# Antibody substitutions against an ISC1229 transposase

The starting design is an antibody Fv that sits against a helix and neighbouring loops of the partial transposase in ISC1229 from Saccharolobus solfataricus.

Target: MLWKEKDIRGKKTDFYDAEKLENMVNNAREYVNNPLKELVSLYLFMKDVQTKQENRLRRALFLVSDEEKLSEERLEKFSKGDFSDVKLYQLEYTGTVLREIQVLARTLLQTRDVVRFEQN

Starting design: VH: EVKLDETGGGLVQPGRPMKLSCVASGFTFSDFAMNWVRQSPEKGLEWVAQIKDKSKNYETYYSDSVKGRFTISRDDSKSSVYLQMNNLRAEDMGIYYCTSGDYEAYYWGQGTLVTVSA VL: DVVMTQTPLSLPVSLGDQASISCRSSQSVLYKYGISLLHWYLQKPGQSPKLLIYKVSNRASGVPDRFSGSGSGTDFTLKISRVEAEDLGVYFCSQSAYIPHTFGGGTKLEIK

This is the structural model for those sequences.
Amino acid sequence: MLWKEKDIRGKKTDFYDAEKLENMVNNAREYVNNPLKELVSLYLFMKDVQTKQENRLRRALFLVSDEEKLSEERLEKFSKGDFSDVKLYQLEYTGTVLREIQVLARTLLQTRDVVRFEQN
Amino acid sequence: EVKLDETGGGLVQPGRPMKLSCVASGFTFSDFAMNWVRQSPEKGLEWVAQIKDKSKNYETYYSDSVKGRFTISRDDSKSSVYLQMNNLRAEDMGIYYCTSGDYEAYYWGQGTLVTVSA
Amino acid sequence: DVVMTQTPLSLPVSLGDQASISCRSSQSVLYKYGISLLHWYLQKPGQSPKLLIYKVSNRASGVPDRFSGSGSGTDFTLKISRVEAEDLGVYFCSQSAYIPHTFGGGTKLEIK
């Protein structure tokens, strides 16, 4: 939790006696473990968000083209509004859906270093 | 304006062959899967066969009722899809439509009538 | 094969009324991405079928917003909020989640 992290960062203490040193080490281990748990939790949350956005993009692409394949190259094109390699149906809602795909592609590219979806 | 024009229907004796053709215009034919769908009073609408576009290696699919007897093919340079029908049976009688799309039929032709006489 | 059952077979309505057509599949037609491959076609008298609604609820180009589709699992519904004379014809549902693709038996919309 947030309070535990602040406690760890605020303590610059030298060792005293054996009992106090043991207590300081035990407390430091807990605070170190708590920040690591929060970093892992944040990573898993970010990965979950990216997975949901990737699925939303694949859904939107499938609706207008029946295609679903994504790659980093394709995301770069989509983010710039370039759909020249997509086999689009001429549907009434295609333009609106393409704008959604463009936004989703930009978001996915901003988080791509965290999740490597092209090879996975 | 999208157009799909089926030709080649007519009267045929049971056991004989017939070839249907469909010429497309008004869209990029080579990008789309193409299908044959038939309609009869007894069975209504029946999907018959599909051929994928080049990006899916022109893979073909058939209903069980026609598998082994019918062959779907395409010529992208002529914007055309074909249905070779061998060993025709009375149950094959109906109006045959050419359609485009992998999962939904976005475009439909006017149909060509196939009559199989006893 | 997935059996598509439509009700009613015939639907007489007055102009301006709401119409509702049911389509039931013998098994789920859910594909990927939470999308069911369930489509609606309209065949007007003397014409070939034409795509009306695709993937449950998406209107094809040129289809008026008085047409709406809904449903999930095995139960799907097409609604026409205010029937017009041009809506006359036979409505078909279809699934393409499985080979062979299959169609419902049709619902004839008739103006009283």

All structures and outcomes here are computed predictions, not laboratory measurements. H: and L: mark the binder's heavy and light chains, and unprefixed residues are the target's. Numbering is sequential along each chain.

CDR-L1 covers helical Arg58, Arg59 and Phe62 and reaches Glu68. In CDR-L2, L:Lys55 forms a salt bridge with Asp66, while the heavy chain meets Phe62, Asp66, Lys87, Tyr89 and Leu91. Each variant is built on and compared with the current lead, initially this design.

## L:p.Lys32Arg + L:p.Tyr33Leu + L:p.Ile35Met

Problem: What do these three CDR-L1 substitutions do?

Solution: They are expected to hurt badly. The original residues supply a salt bridge to Glu68, hydrogen bonds and packing against the helix. The variant cannot be placed reliably, so its contacts are unknown and no single substitution can be blamed.

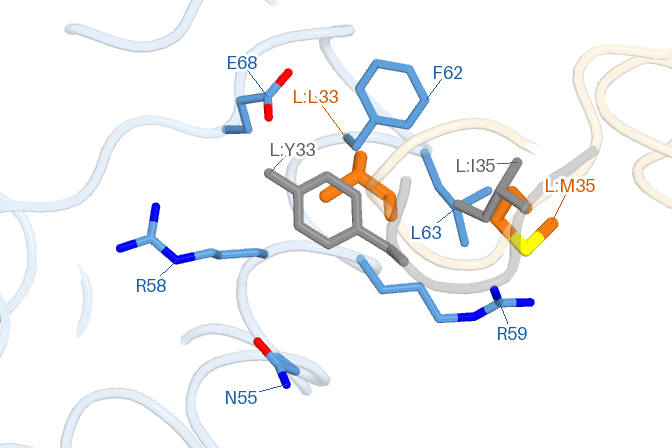
L:p.Tyr33Leu + L:p.Ile35Met overlaid on the earlier pose, with old side chains gray, new ones orange, and target residues including Arg59, Phe62 and Glu68 blue. Each close-up shows one of several predicted models, with close polar atoms joined by dashes; the text goes by what most predictions agree on, which may be fewer bonds.

## H:p.Phe32Leu

Problem: Does replacing this CDR-H1 ring with leucine matter?

Solution: Predicted binding is about the same, and the current lead stays. Phenylalanine rests against Tyr89, whereas leucine finds no lasting partner, suggesting that this contact contributes little.

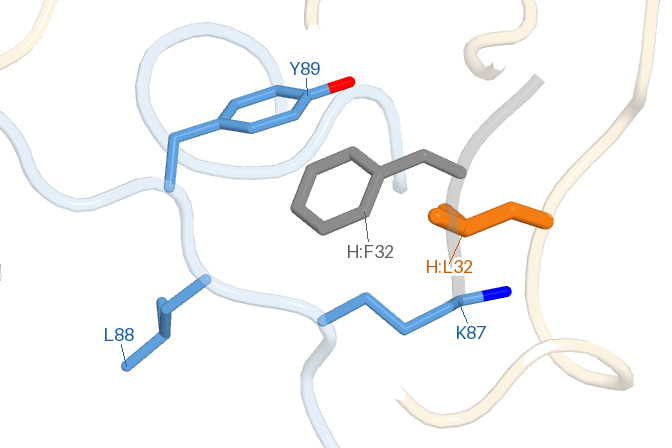
H:p.Phe32Leu beside Lys87, Leu88 and Tyr89.

## L:p.Tyr54Phe

Problem: What follows from removing this framework hydroxyl?

Solution: It is expected to enhance affinity and is carried forward. The ring keeps its contact with Leu91 and adds Leu63. A less polar side chain plausibly suits these two leucines, although neighbouring contacts also shift.

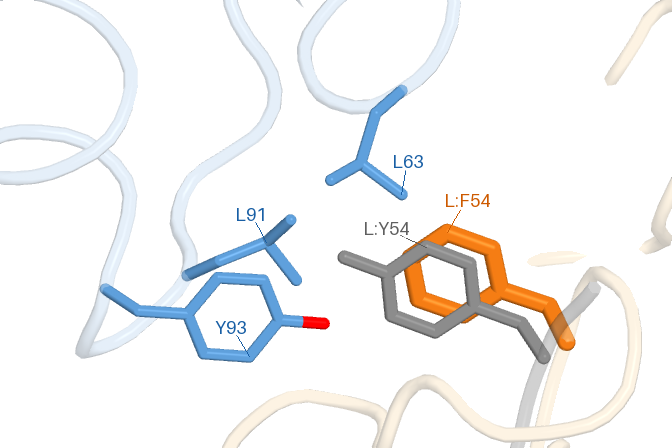
L:p.Tyr54Phe with Leu63, Leu91 and Tyr93.

## H:p.Asp53Ser + H:p.Tyr103Phe

Problem: How does removing a CDR-H2 charge and a CDR-H3 hydroxyl play out?

Solution: The variant is expected to be a weaker binder. Serine gives up the salt bridge to Lys87, while phenylalanine preserves packing with Phe62 and Asp66. L:Lys55 also loses a hydrogen bond to the Phe62 backbone. Either loss could matter, and the substitutions are not tested separately.

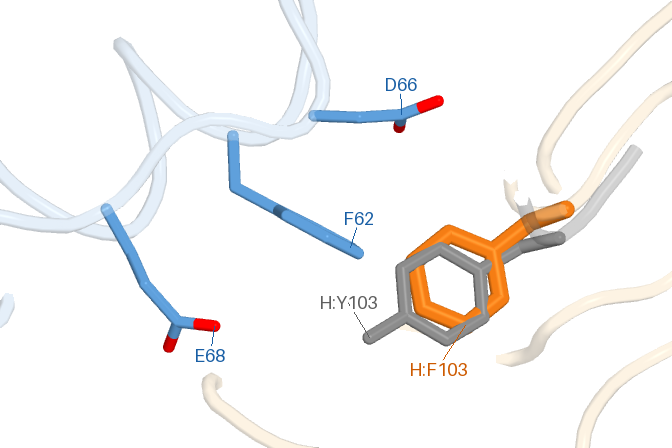
H:p.Tyr103Phe near Phe62, Asp66 and Glu68.

## L:p.Tyr33Phe + L:p.Ile35Phe + L:p.Phe54Leu

Problem: What happens with two phenylalanines in CDR-L1 and a leucine in the framework?

Solution: Together they are expected to help, and all three enter the current lead. L:Phe33 retains the tyrosine's packing but loses hydrogen bonds to Arg59 and Glu68. L:Phe35 adds Leu63 to the existing Arg59 and Phe62 contacts, while L:Leu54 releases Leu63 and keeps Leu91. Broader nonpolar coverage of the helix may explain the gain, but the credit belongs to the set.

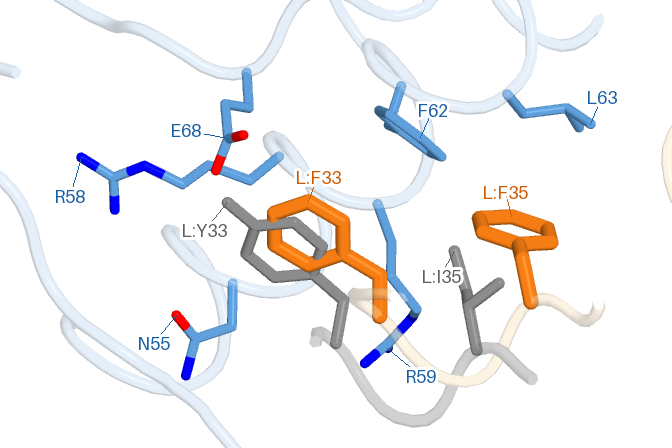
L:p.Tyr33Phe + L:p.Ile35Phe with Arg58, Arg59, Phe62, Leu63 and Glu68.

## H:p.Tyr106Ile + L:p.Asn58Asp

Problem: How does a branched side chain in CDR-H3 fare alongside an acid in CDR-L2?

Solution: The pair is expected to reduce affinity sharply. In the current lead, H:Tyr106 lies against Tyr89 and Gln90 and hydrogen-bonds to the latter's backbone, while L:Asn58 touches Leu63. Losing the ring or placing charge beside a leucine could be costly, but no dependable pose emerges to check this.

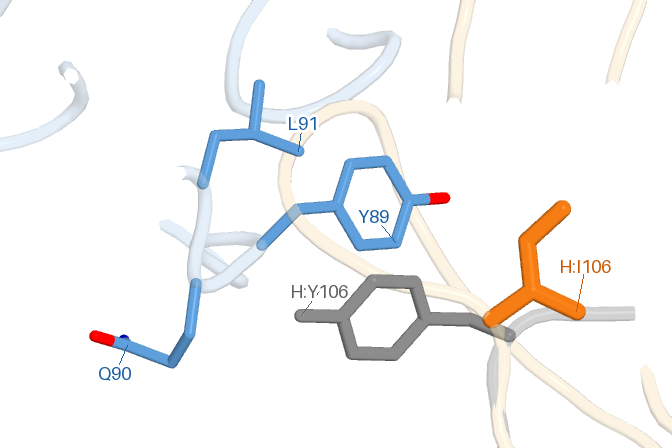
H:p.Tyr106Ile overlaid on the earlier pose near Tyr89, Gln90 and Leu91.

## H:p.Gly101Glu + L:p.Lys32Ser + L:p.Leu37Pro

Problem: What comes of glutamate in CDR-H3 with serine and proline in CDR-L1?

Solution: This is expected to be a much weaker binder, with no trustworthy placement. Serine cannot reproduce the salt bridge from L:Lys32 to Glu68. H:Gly101 and L:Leu37 only graze Tyr89 and Phe62, respectively, but replacing glycine or introducing proline could distort a loop. The causes remain unresolved.

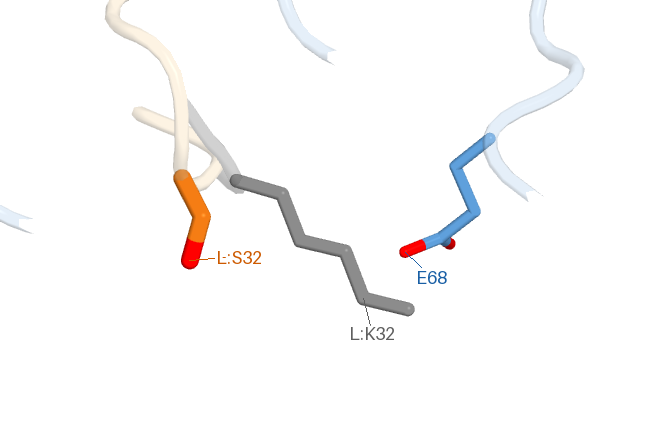
L:p.Lys32Ser overlaid on the earlier pose beside Glu68.

## H:p.Glu104Ile

Problem: What if this CDR-H3 acid becomes nonpolar?

Solution: The substitution is expected to hurt. Isoleucine removes a like-charge encounter with Asp66 and still touches Tyr89, but loses the hydrogen bond to it. A salt bridge between H:Asp102 and Lys87 also disappears. These losses may outweigh the relief from repulsion.

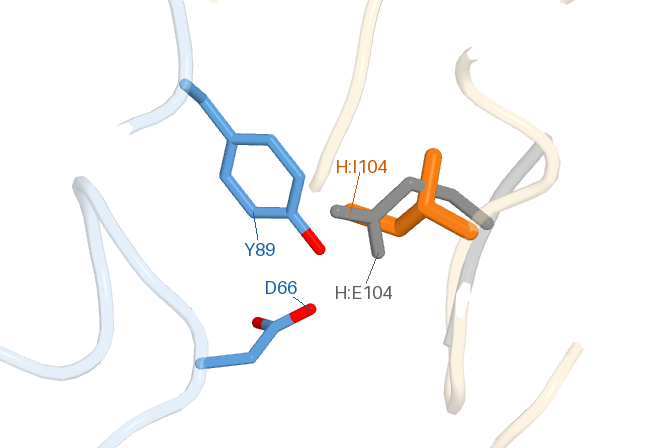
H:p.Glu104Ile with Asp66 and Tyr89.

## L:p.Phe35Glu

Problem: How does an acid compare with this CDR-L1 ring?

Solution: Glutamate is expected to reduce affinity greatly. Of the ring's partners Arg59, Phe62 and Leu63, only Phe62 remains, and L:Lys55 loses its hold on Leu63. Despite the nearby arginine, this patch appears to favor nonpolar bulk over negative charge.

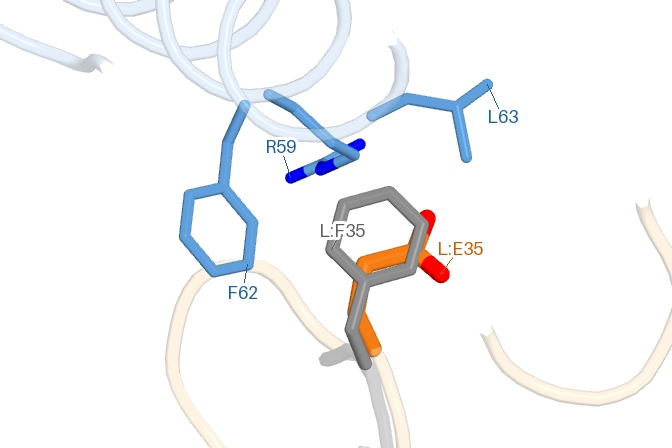
L:p.Phe35Glu beside Arg59, Phe62 and Leu63.

## L:p.Phe33His

Problem: What does a polar ring do at this CDR-L1 position?

Solution: Little change in affinity is expected, so phenylalanine stays. Histidine keeps the packing with Arg58, Arg59, Phe62 and Glu68, and hydrogen bonds to Arg59 and Glu68 return. Their benefit may be offset by the cost of stripping water from polar groups.

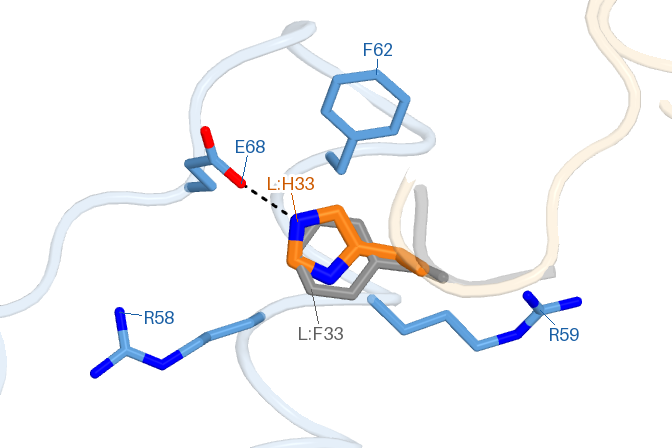
L:p.Phe33His among Arg58, Arg59, Phe62 and Glu68.

## H:p.Gly101Lys + H:p.Tyr103His

Problem: How does CDR-H3 respond to lysine and histidine?

Solution: The variant is expected to be a stronger binder and becomes the current lead. Lysine brushes Tyr89, as glycine does, and also Asp66, while histidine drops the tyrosine's contacts with Phe62 and Asp66. Lys87 switches its salt bridge from H:Asp102 to H:Asp53. H:Glu104 loses both its closeness to Asp66 and its hydrogen bond to Tyr89. Better charge balance near Asp66 is plausible, though the contacts offer no clear explanation.

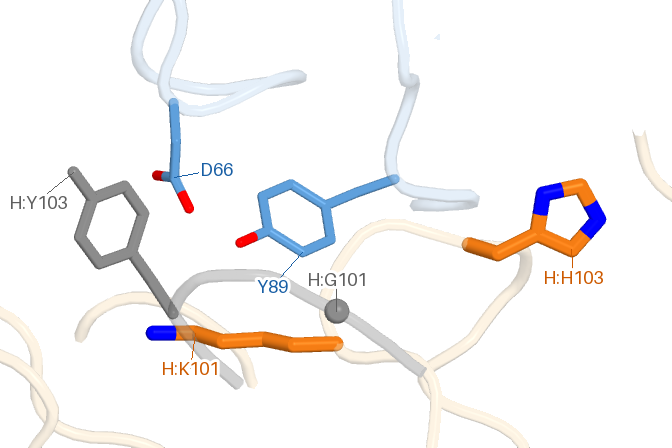
H:p.Gly101Lys + H:p.Tyr103His near Asp66 and Tyr89, with the old binder overlaid on the new pose.

## L:p.Phe35Leu + L:p.Lys55Arg

Problem: What is the effect of these conservative CDR-L1 and CDR-L2 substitutions?

Solution: They are expected to hurt severely, leaving no reliable pose. Both original residues contact Phe62 and Leu63, and L:Lys55 also bonds to their backbones and pairs with Asp66. Arginine may not fit that arrangement, or leucine may cover too little of the helix.

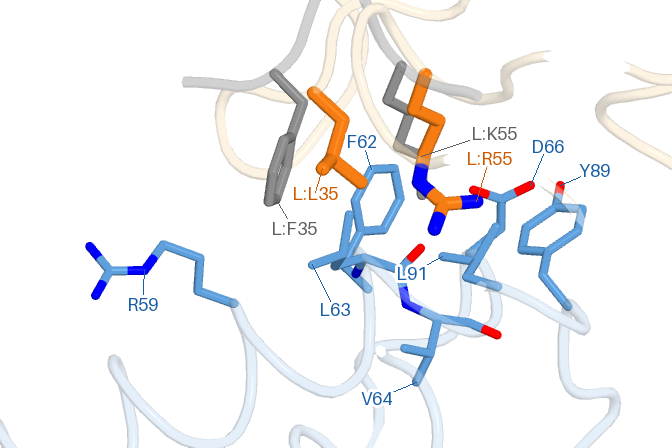
L:p.Phe35Leu + L:p.Lys55Arg overlaid on the earlier pose near Arg59, Phe62, Leu63 and Asp66.

## L:p.Asn58Leu

Problem: What happens when this CDR-L2 amide becomes hydrophobic?

Solution: A far weaker binder is expected. Asparagine only skims Leu63 and Leu91, whereas leucine presses against both and Tyr93. L:Lys55 loses its packing with Leu63, perhaps through crowding, but the contacts do not explain so large a drop.

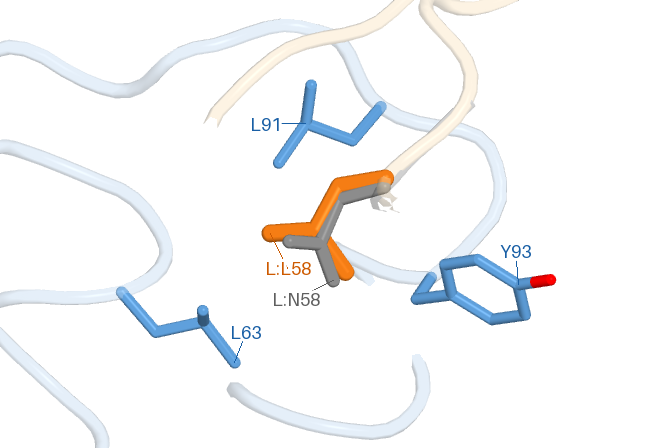
L:p.Asn58Leu with Leu63, Leu91 and Tyr93.

## H:p.Tyr106His

Problem: Does a smaller ring matter here in CDR-H3?

Solution: Expected affinity is essentially unchanged, and the substitution is not kept. By now the tyrosine has only a glancing contact with Tyr89. Histidine packs more fully there, but H:Asp31 and H:Asp53 lose their bonds to Lys87, possibly cancelling any gain.

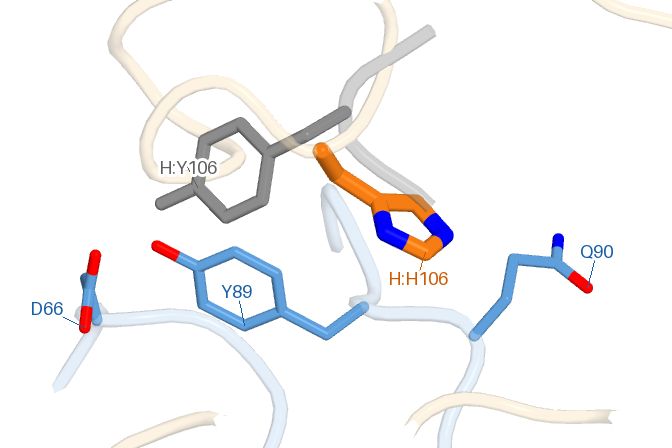
H:p.Tyr106His near Asp66, Tyr89 and Gln90.

## The final design and what the target wants

The best design carries H:p.Gly101Lys + H:p.Tyr103His + L:p.Tyr33Phe + L:p.Ile35Phe + L:p.Tyr54Leu. It is expected to be a much stronger binder than the start, though its interface is modelled with only moderate confidence.

Final design: VH: EVKLDETGGGLVQPGRPMKLSCVASGFTFSDFAMNWVRQSPEKGLEWVAQIKDKSKNYETYYSDSVKGRFTISRDDSKSSVYLQMNNLRAEDMGIYYCTSKDHEAYYWGQGTLVTVSA VL: DVVMTQTPLSLPVSLGDQASISCRSSQSVLYKFGFSLLHWYLQKPGQSPKLLILKVSNRASGVPDRFSGSGSGTDFTLKISRVEAEDLGVYFCSQSAYIPHTFGGGTKLEIK

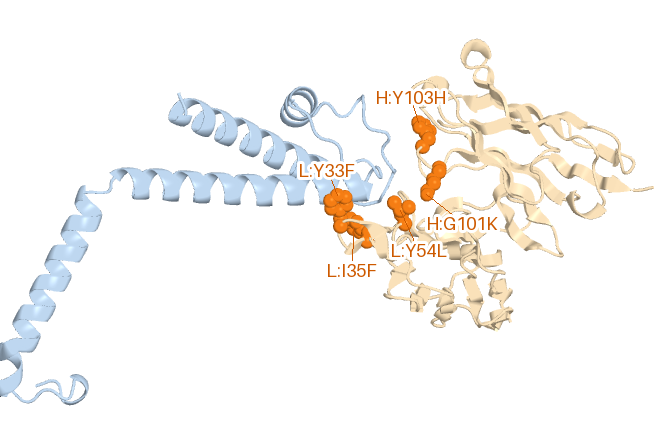
The final complex, with the target pale blue, the binder pale orange and side chains that differ from the start as orange spheres.

The predictions favor an interface carried mainly by the light chain. Rings suit the helix around Phe62: phenylalanine or histidine at L:33 and phenylalanine at L:35. A nonpolar residue at L:54 suits Leu91. Around this core, the best design keeps L:Lys32 paired with Glu68, L:Lys55 with Asp66 and H:Asp53 with Lys87, although none is tested alone. H:Lys101 and H:His103 are favored as a pair.

The predictions disfavor glutamate at L:35, leucine at L:58 and isoleucine at H:104, and they suggest caution with either of those light-chain lysines. Extra contacts alone do not ensure stronger predicted binding.